Substitutions in a minibinder against an Azospirillum toxin

Target, a toxin from Azospirillum: MHCWDDAKNEANRAKHGIDFAAAVLVFEALTVEFEVADSLARYGEVRLNAFGTIADRLFLCVYTPRCGWRHIISLRRASKKEVQLYG

Starting binder: NYLLYFNKRKEELLDKMKAKGYTNDELDEADEILVEEADEEEEESEEAYDRIIDRFEKLVLGQ

Predicted complex (target, then binder):
Amino acid sequence: MHCWDDAKNEANRAKHGIDFAAAVLVFEALTVEFEVADSLARYGEVRLNAFGTIADRLFLCVYTPRCGWRHIISLRRASKKEVQLYG
Amino acid sequence: NYLLYFNKRKEELLDKMKAKGYTNDELDEADEILVEEADEEEEESEEAYDRIIDRFEKLVLGQ
């Protein structure tokens, strides 16, 4: 299950043109997932990078796991170089 | 892989920004800017990626 701050979703739509509701699609076709380095110390929370494919394009979802839920922080297309590295 | 080198340098810079008092939103914005700048960089070398990091570091941490 997925949740998010509505203000964060609005900012993400404005910045990247992507609604957090699409995060489920990343996890349906997950390519790789790994912890953001030092995230607990830096952000006060564990954060994970989840790369997954939607319609043959790689996306990155950054999230914090909470009590069996994913709290979505950002969702964007992977950069060209991120595709080369993780795709 | 030079992108892995860049990412390590980026994470170190984000840690320094946190220590300087930048907010999580500011760190997130910096992260996205640096990803975009690396993506636009045509030269695959430590020196090219160092220039990106060093310029950004000067703007956010040094005067």
């Amino acid at each position: 299950m997925h949740c998010w701050d509505d203000a964060k979703n609005e900012a993400n739509r404005a910045k990247h043109g992507i609604d957090f509701a699409a995060a489920v699609l990343v996890f349906e076709a997950l390519t790789v997932e790994f912890e953001v380095a030092d995230s607990l110390a830096r952000y006060g929370e564990v954060r994970l990078n989840a790369f997954g494919t939607i319609a043959d394009r790689l996306f990155l979802c950054v999230y914090t796991p909470r009590c069996g839920w994913r709290h979505i922080i950002s969702l964007r297309r992977a950069s060209k170089k991120e595709v080369q590295l993780y795709g | 892989n030079y992108l892995l080198y860049f990412n390590k340098r980026k994470e170190e810079l984000l840690d320094k920004m946190k220590a300087k008092g930048y907010t999580n939103d500011e760190l997130d914005e910096a992260d996205e800017i640096l990803v975009e700048e690396a993506d636009e960089e045509e030269e695959e070398s430590e020196e090219a990626y160092d220039r990106i990091i060093d310029r950004f570091e000067k703007l956010v941490l040094g005067q």

All structures and binding effects described here come from computation rather than measurement.

1. The binder with Asn7 to Leu, Leu14 to Ile and Glu41 to Phe is predicted to underperform the reference, meaning the best design so far, here the starting binder. Leu7 only grazes target Leu85 and Tyr86, Ile14 packs on target Arg42 as leucine does, and position 41 keeps its backbone hydrogen bond to target Lys81. Elsewhere, binder Asn24 loses its hydrogen bond to the backbone of target Tyr43, while binder Glu11 and Asp39 gain contacts. The loss cannot be assigned to any one substitution.

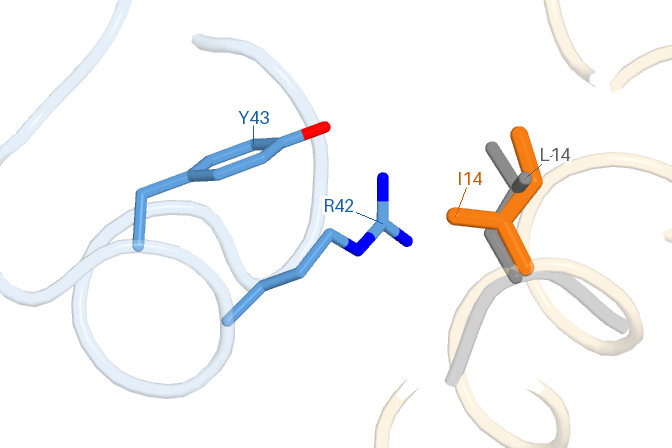
Leu14 to Ile beside target Arg42 and Tyr43, with the old side chain gray, the new one orange and target residues blue. Each close-up shows one of several predicted models, with close polar atoms joined by dashes; the text goes by what most predictions agree on, which may be fewer bonds.

2. For the variant with Leu14 to Phe, Asp15 to Glu and Asp39 to Asn, the computed result is a large loss in binding. No reliable bound arrangement emerges, so only the old contacts can be read. In the reference, Leu14 packs on target Arg42 and Asp15 forms a salt bridge with it, while Asp39 hydrogen-bonds to the backbone of target Lys80 and Lys81. Disturbing both regions at once may explain the size of the loss.

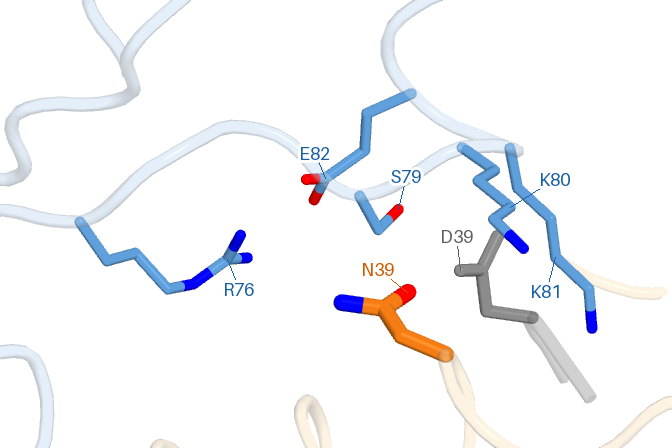
Asp39 to Asn near target Ser79, Lys80 and Lys81.

3. The modelled interaction of the variant with Asn1 to Tyr, Asp15 to Trp and Glu32 to Asn is far weaker than that of the reference. Its position on the target is again uncertain. Asn1 is peripheral, but the other substitutions remove the charges that pair with target Arg42 and Lys15, and Glu32 also hydrogen-bonds to target His16. Lost charge pairing and the bulk of tryptophan are both plausible causes.

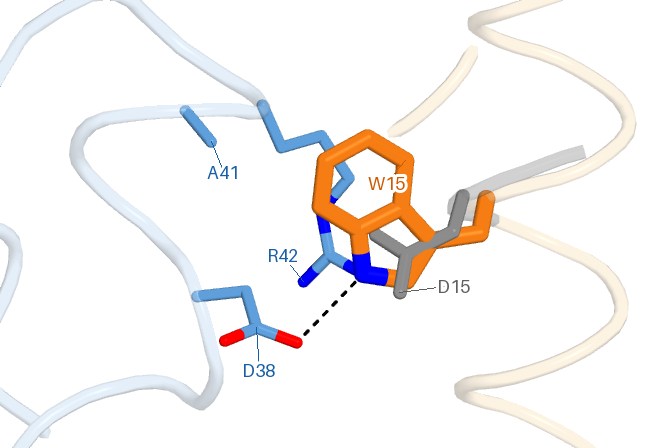
Asp15 to Trp near target Asp38, Ala41 and Arg42.

4. The binder with Leu3 to Phe is predicted to outbind the reference. Like leucine, Phe3 in the first helix packs on Lys81, Glu82 and Leu85 of a target helix, and binder Glu11 now also packs on target Arg42. The broader ring probably covers more of the leucine and of the nonpolar stems of the charged side chains. This candidate becomes the reference.

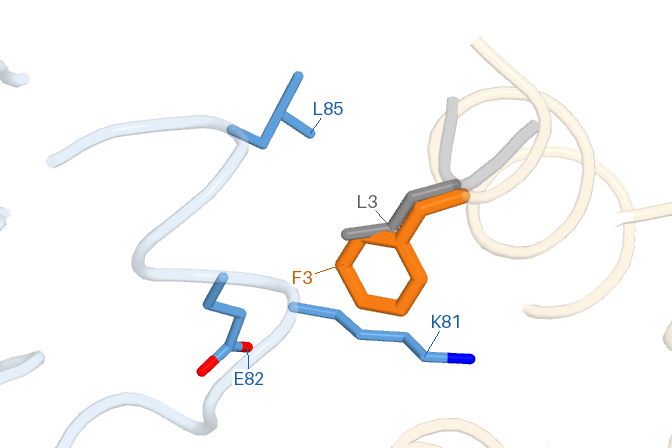
Leu3 to Phe against target Lys81, Glu82 and Leu85.

5. With Ala38 to Glu, computed binding falls below the reference. This second-helix position keeps its backbone hydrogen bond to target Lys81 and adds packing against it, but no salt bridge forms. Meanwhile, binder Leu4 loses its contact with target Leu85, and binder Glu11 loses its salt bridge and backbone hydrogen bond to target Arg42. The longer side chain may shift the binder enough to loosen its first helix, so Ala38 stays.

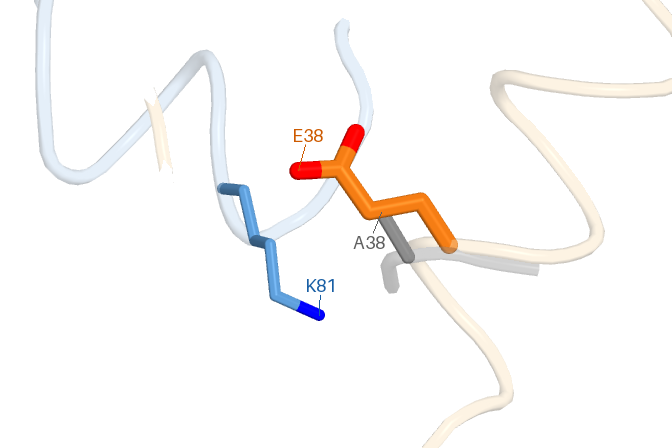
Ala38 to Glu beside target Lys81.

6. The Leu4 to Met variant is expected to keep about the binding strength of the reference. Both residues pack on target Leu85, and binder Glu11 gives up its packing on target Arg42 at no evident cost. Either nonpolar side chain appears adequate here, and Leu4 is retained.

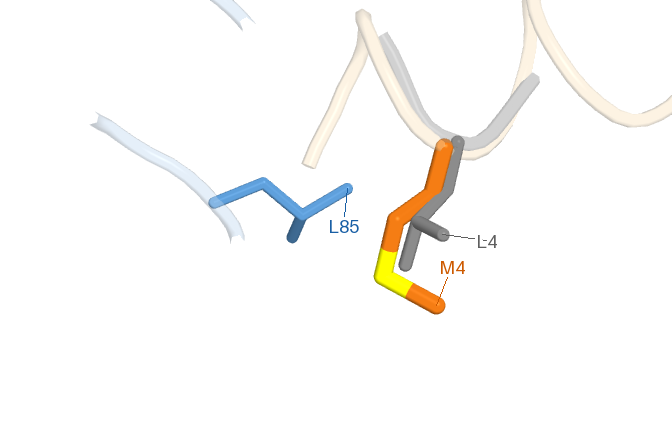
Leu4 to Met beside target Leu85.

7. The binder with Asp28 to Asn is predicted to underperform the reference. From the second helix, Asp28 forms salt bridges with target Lys8 and Arg47, whereas the neutral amide keeps only a hydrogen bond to Arg47. Because the two side chains are nearly the same size, the comparison points to negative charge as the useful property. Asp28 stays.

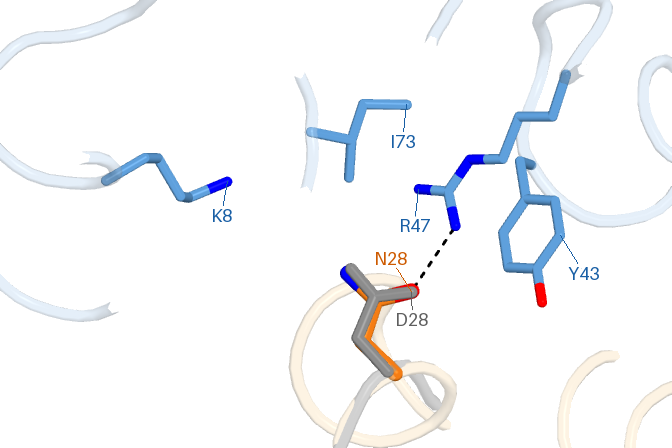
Asp28 to Asn among target Lys8, Tyr43, Arg47 and Ile73.

8. For the variant with Glu11 to Ser, Asp15 to Asn and Lys18 to Ala, the computed result is a gain in binding. All three first-helix positions face target Arg42. Ser11 exchanges a salt bridge and packing for a hydrogen bond, and keeps its backbone hydrogen bond. Asp15 pairs with Arg42 but lies close to the like charge of target Asp38, whereas Asn15 hydrogen-bonds to both. Ala18 still packs on Arg42, though the lysine's hydrogen bond to that residue's backbone is gone. Relief of repulsion, between binder Asp15 and target Asp38 and perhaps between binder Lys18 and target Arg42, may outweigh the lost salt bridges. The individual contributions are unresolved, and all three substitutions enter the reference.

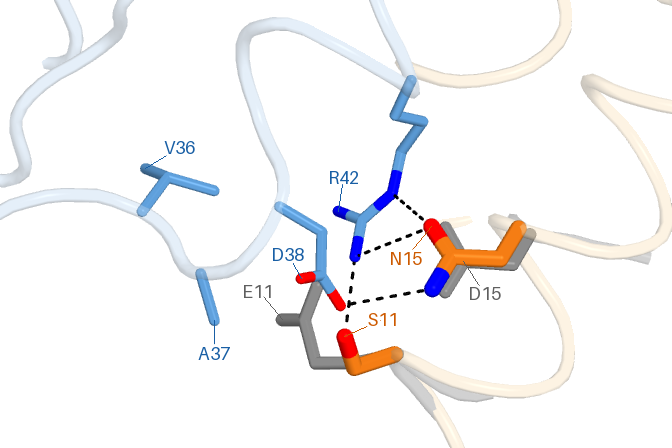
Glu11 to Ser and Asp15 to Asn near target Ala37, Asp38 and Arg42.

9. The modelled interaction of the variant with Val35 to Ile, Glu37 to Ile and Phe56 to Tyr is about as strong as that of the reference. Val35 only skims target Arg76, Ser79 and Glu82, while the longer Ile35 packs on Glu82. Binder Asp39 also gains a hydrogen bond to target Ser79. Positions 37 and 56 make no consistent target contact before or after. The added contacts bring no net benefit, and the reference is unchanged.

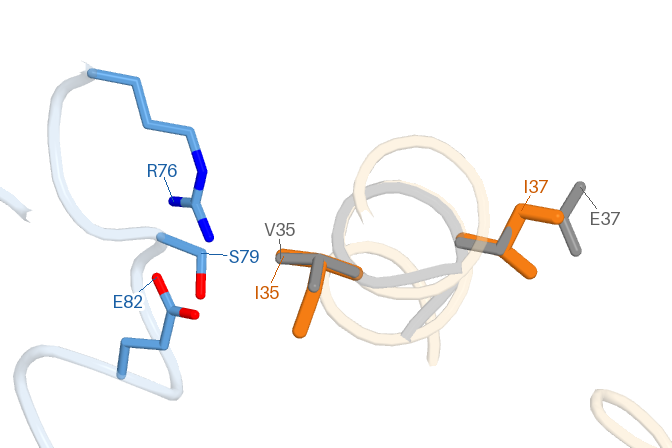
Val35 to Ile and Glu37 to Ile, with target Arg76, Ser79 and Glu82.

10. The binder with Asn24 to Val, Asp39 to Trp and Glu41 to Ile is predicted to fall far short of the reference. Val24 packs on target Tyr43 but cannot make the asparagine's hydrogen bond to its backbone. Trp39 packs only on target Ser79, without the aspartate's hydrogen bonds to the backbone of target Lys80 and Lys81. Ile41 keeps the position's backbone bond to target Lys81. In addition, binder Glu44 loses its salt bridge to target Lys81, and binder Glu32 its hydrogen bond to target His16. Nonpolar packing seems a poor replacement for these polar links.

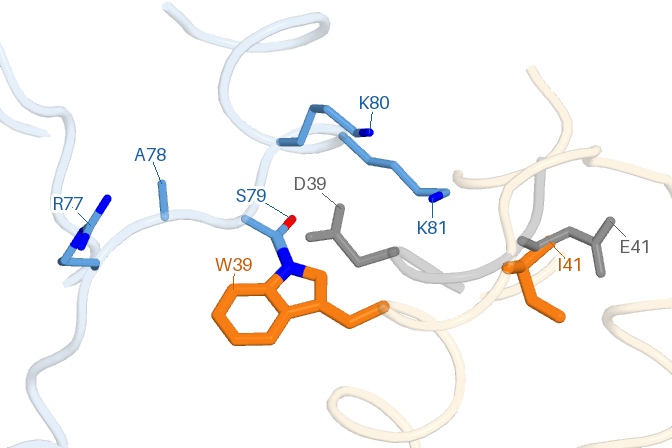
Asp39 to Trp and Glu41 to Ile near target Ser79, Lys80 and Lys81.

11. With binder Lys8 to Arg, computed binding is on a par with the reference. Neither side chain makes a lasting contact with the target, and the charge is conserved, so little change is to be expected. The lysine is retained.

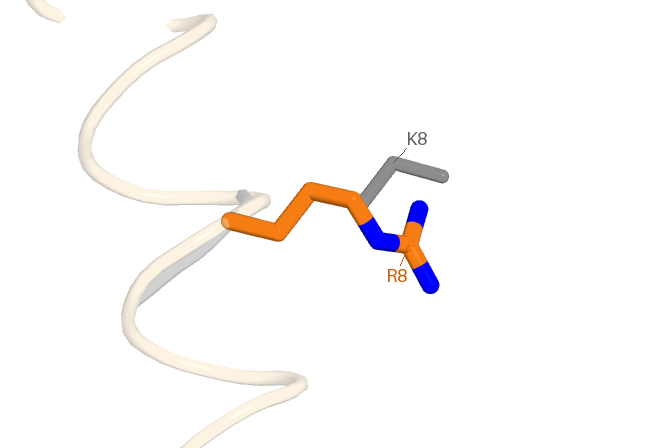
Binder Lys8 to Arg, with no target residue close enough to be drawn.

12. The Ala18 to Tyr variant is predicted to lose much of the reference's binding strength. Tyr18 still packs on target Arg42, and binder Asn15 adds packing on target Asp38. However, binder Ser11 loses its backbone hydrogen bond to target Arg42, and binder Asn24 its bond to the backbone of target Tyr43. The position accommodates alanine or the original flexible lysine, which suggests that a rigid, bulky ring pushes this target segment out of alignment. Ala18 stays.

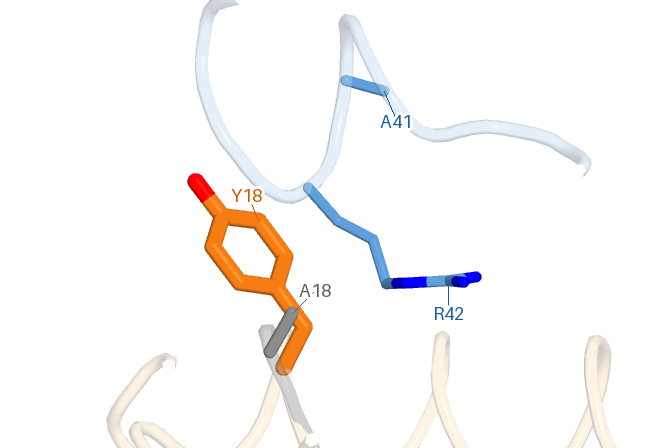
Ala18 to Tyr beside target Ala41 and Arg42.

13. The binder with Val35 to Ile alone is predicted to roughly match the reference. As in candidate 9, isoleucine turns a marginal contact into packing on target Glu82. That contact appears to be worth little by itself, and the reference is unchanged.

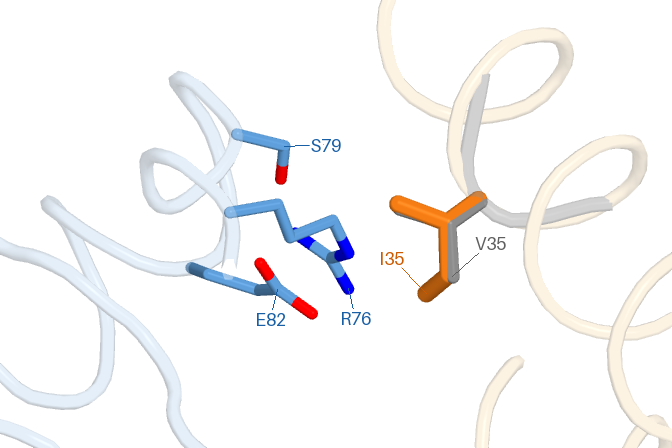
Val35 to Ile near target Arg76, Ser79 and Glu82.

14. For the variant with Asn7 to Leu, Val35 to Ile and Glu37 to Ile, the computed result is stronger binding than the reference. Ile35 again packs on target Glu82, Ile37 has no regular target contact, and Leu7, like the asparagine, only brushes target Leu85 and Tyr86. The contacts therefore do not explain the gain. Comparison with candidates 9 and 13 suggests a role for Leu7, but it is never tested alone and also appears in the weaker candidate 1. All three substitutions pass into the reference.

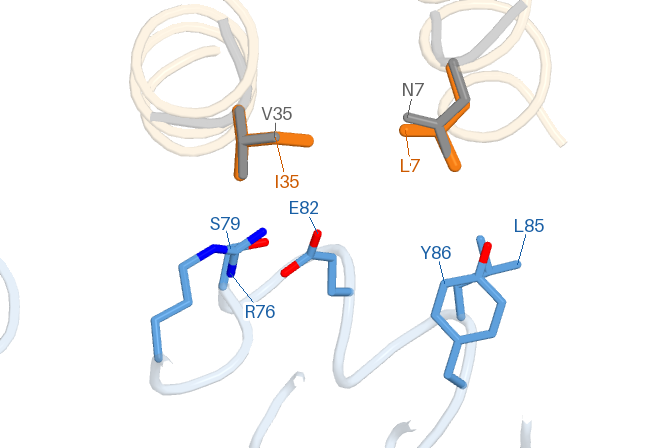
Val35 to Ile and Asn7 to Leu, with target Glu82, Leu85 and Tyr86.

15. The modelled interaction of the Asp39 to Ile variant is far weaker than that of the reference. Near the end of the second helix, Asp39 hydrogen-bonds to target Ser79 and to the backbone of target Lys80 and Lys81. Isoleucine keeps only packing on Ser79, and new packing by binder Leu27 and Glu32 does not compensate. This single substitution suggests that the carboxylate is an anchor, well suited to accepting hydrogen bonds where the target's last helix begins. Asp39 stays.

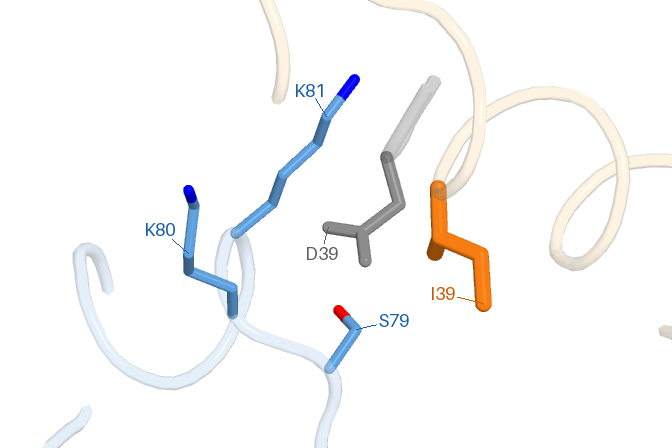
Asp39 to Ile beside target Ser79, Lys80 and Lys81.

16. The binder with Leu27 to Tyr, Glu32 to Gln and Asp39 to Ser is predicted to underperform the reference by a wide margin. No dependable complex is obtained. In the reference, Leu27 packs on target Tyr43, Glu32 engages target Lys15 and His16, and Asp39 holds the target segment from Ser79 to Lys81. The loss fits the other replacements of Asp39, although the larger ring at 27 and the missing charge at 32 may also contribute.

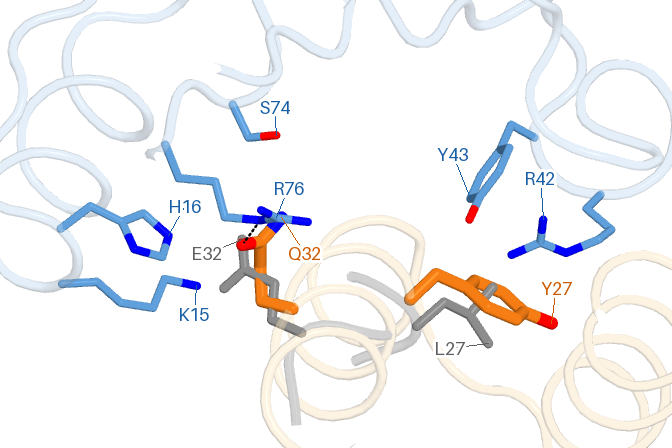
Glu32 to Gln and Leu27 to Tyr near target Lys15, His16, Arg42 and Tyr43.

The best design overall is candidate 14, which carries Phe3, Leu7, Ser11, Asn15, Ala18, Ile35 and Ile37. Its interface is modelled with confidence, and it is predicted to bind far better than the starting binder.

Final binder: NYFLYFLKRKSELLNKMAAKGYTNDELDEADEILIEIADEEEEESEEAYDRIIDRFEKLVLGQ

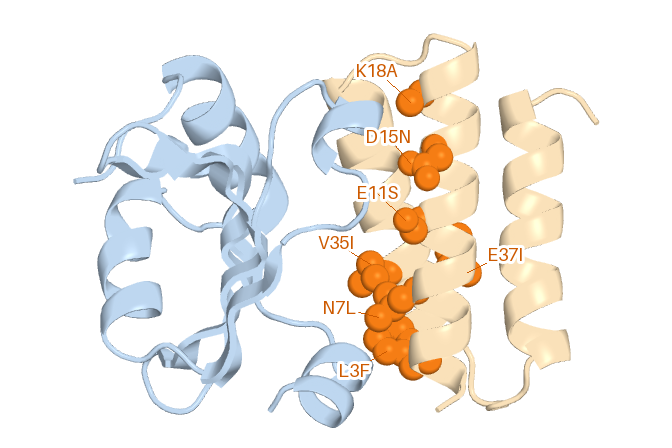
The final complex, with the target pale blue, the binder pale orange and side chains that differ from the start as orange spheres.

Against this target, the predictions favor acidic side chains along the binder's second helix. Single substitutions support Asp39, which grips target Ser79 to Lys81, and Asp28, which pairs with target Lys8 and Arg47. Binder Asp25 at target Lys8, and Glu32 at target Lys15 and His16, extend the pattern, though neither is tested alone. Target Lys81 is further held by binder Glu44 and Tyr49 and by the backbone at positions 38 and 41.

Around target Asp38 and Arg42, the predictions favor the compact, neutral set of binder Ser11, Asn15 and Ala18, with Leu14 packing alongside and Asn24 and Leu27 meeting target Tyr43. Near target Leu85 they favor nonpolar packing, with phenylalanine at binder position 3 and leucine or methionine at 4. Leu7, Ile35 and Ile37 are supported only as a group. The changes to avoid are replacing Asp39, neutralizing Asp28, and placing a bulky ring at position 18 or a long acidic side chain at position 38.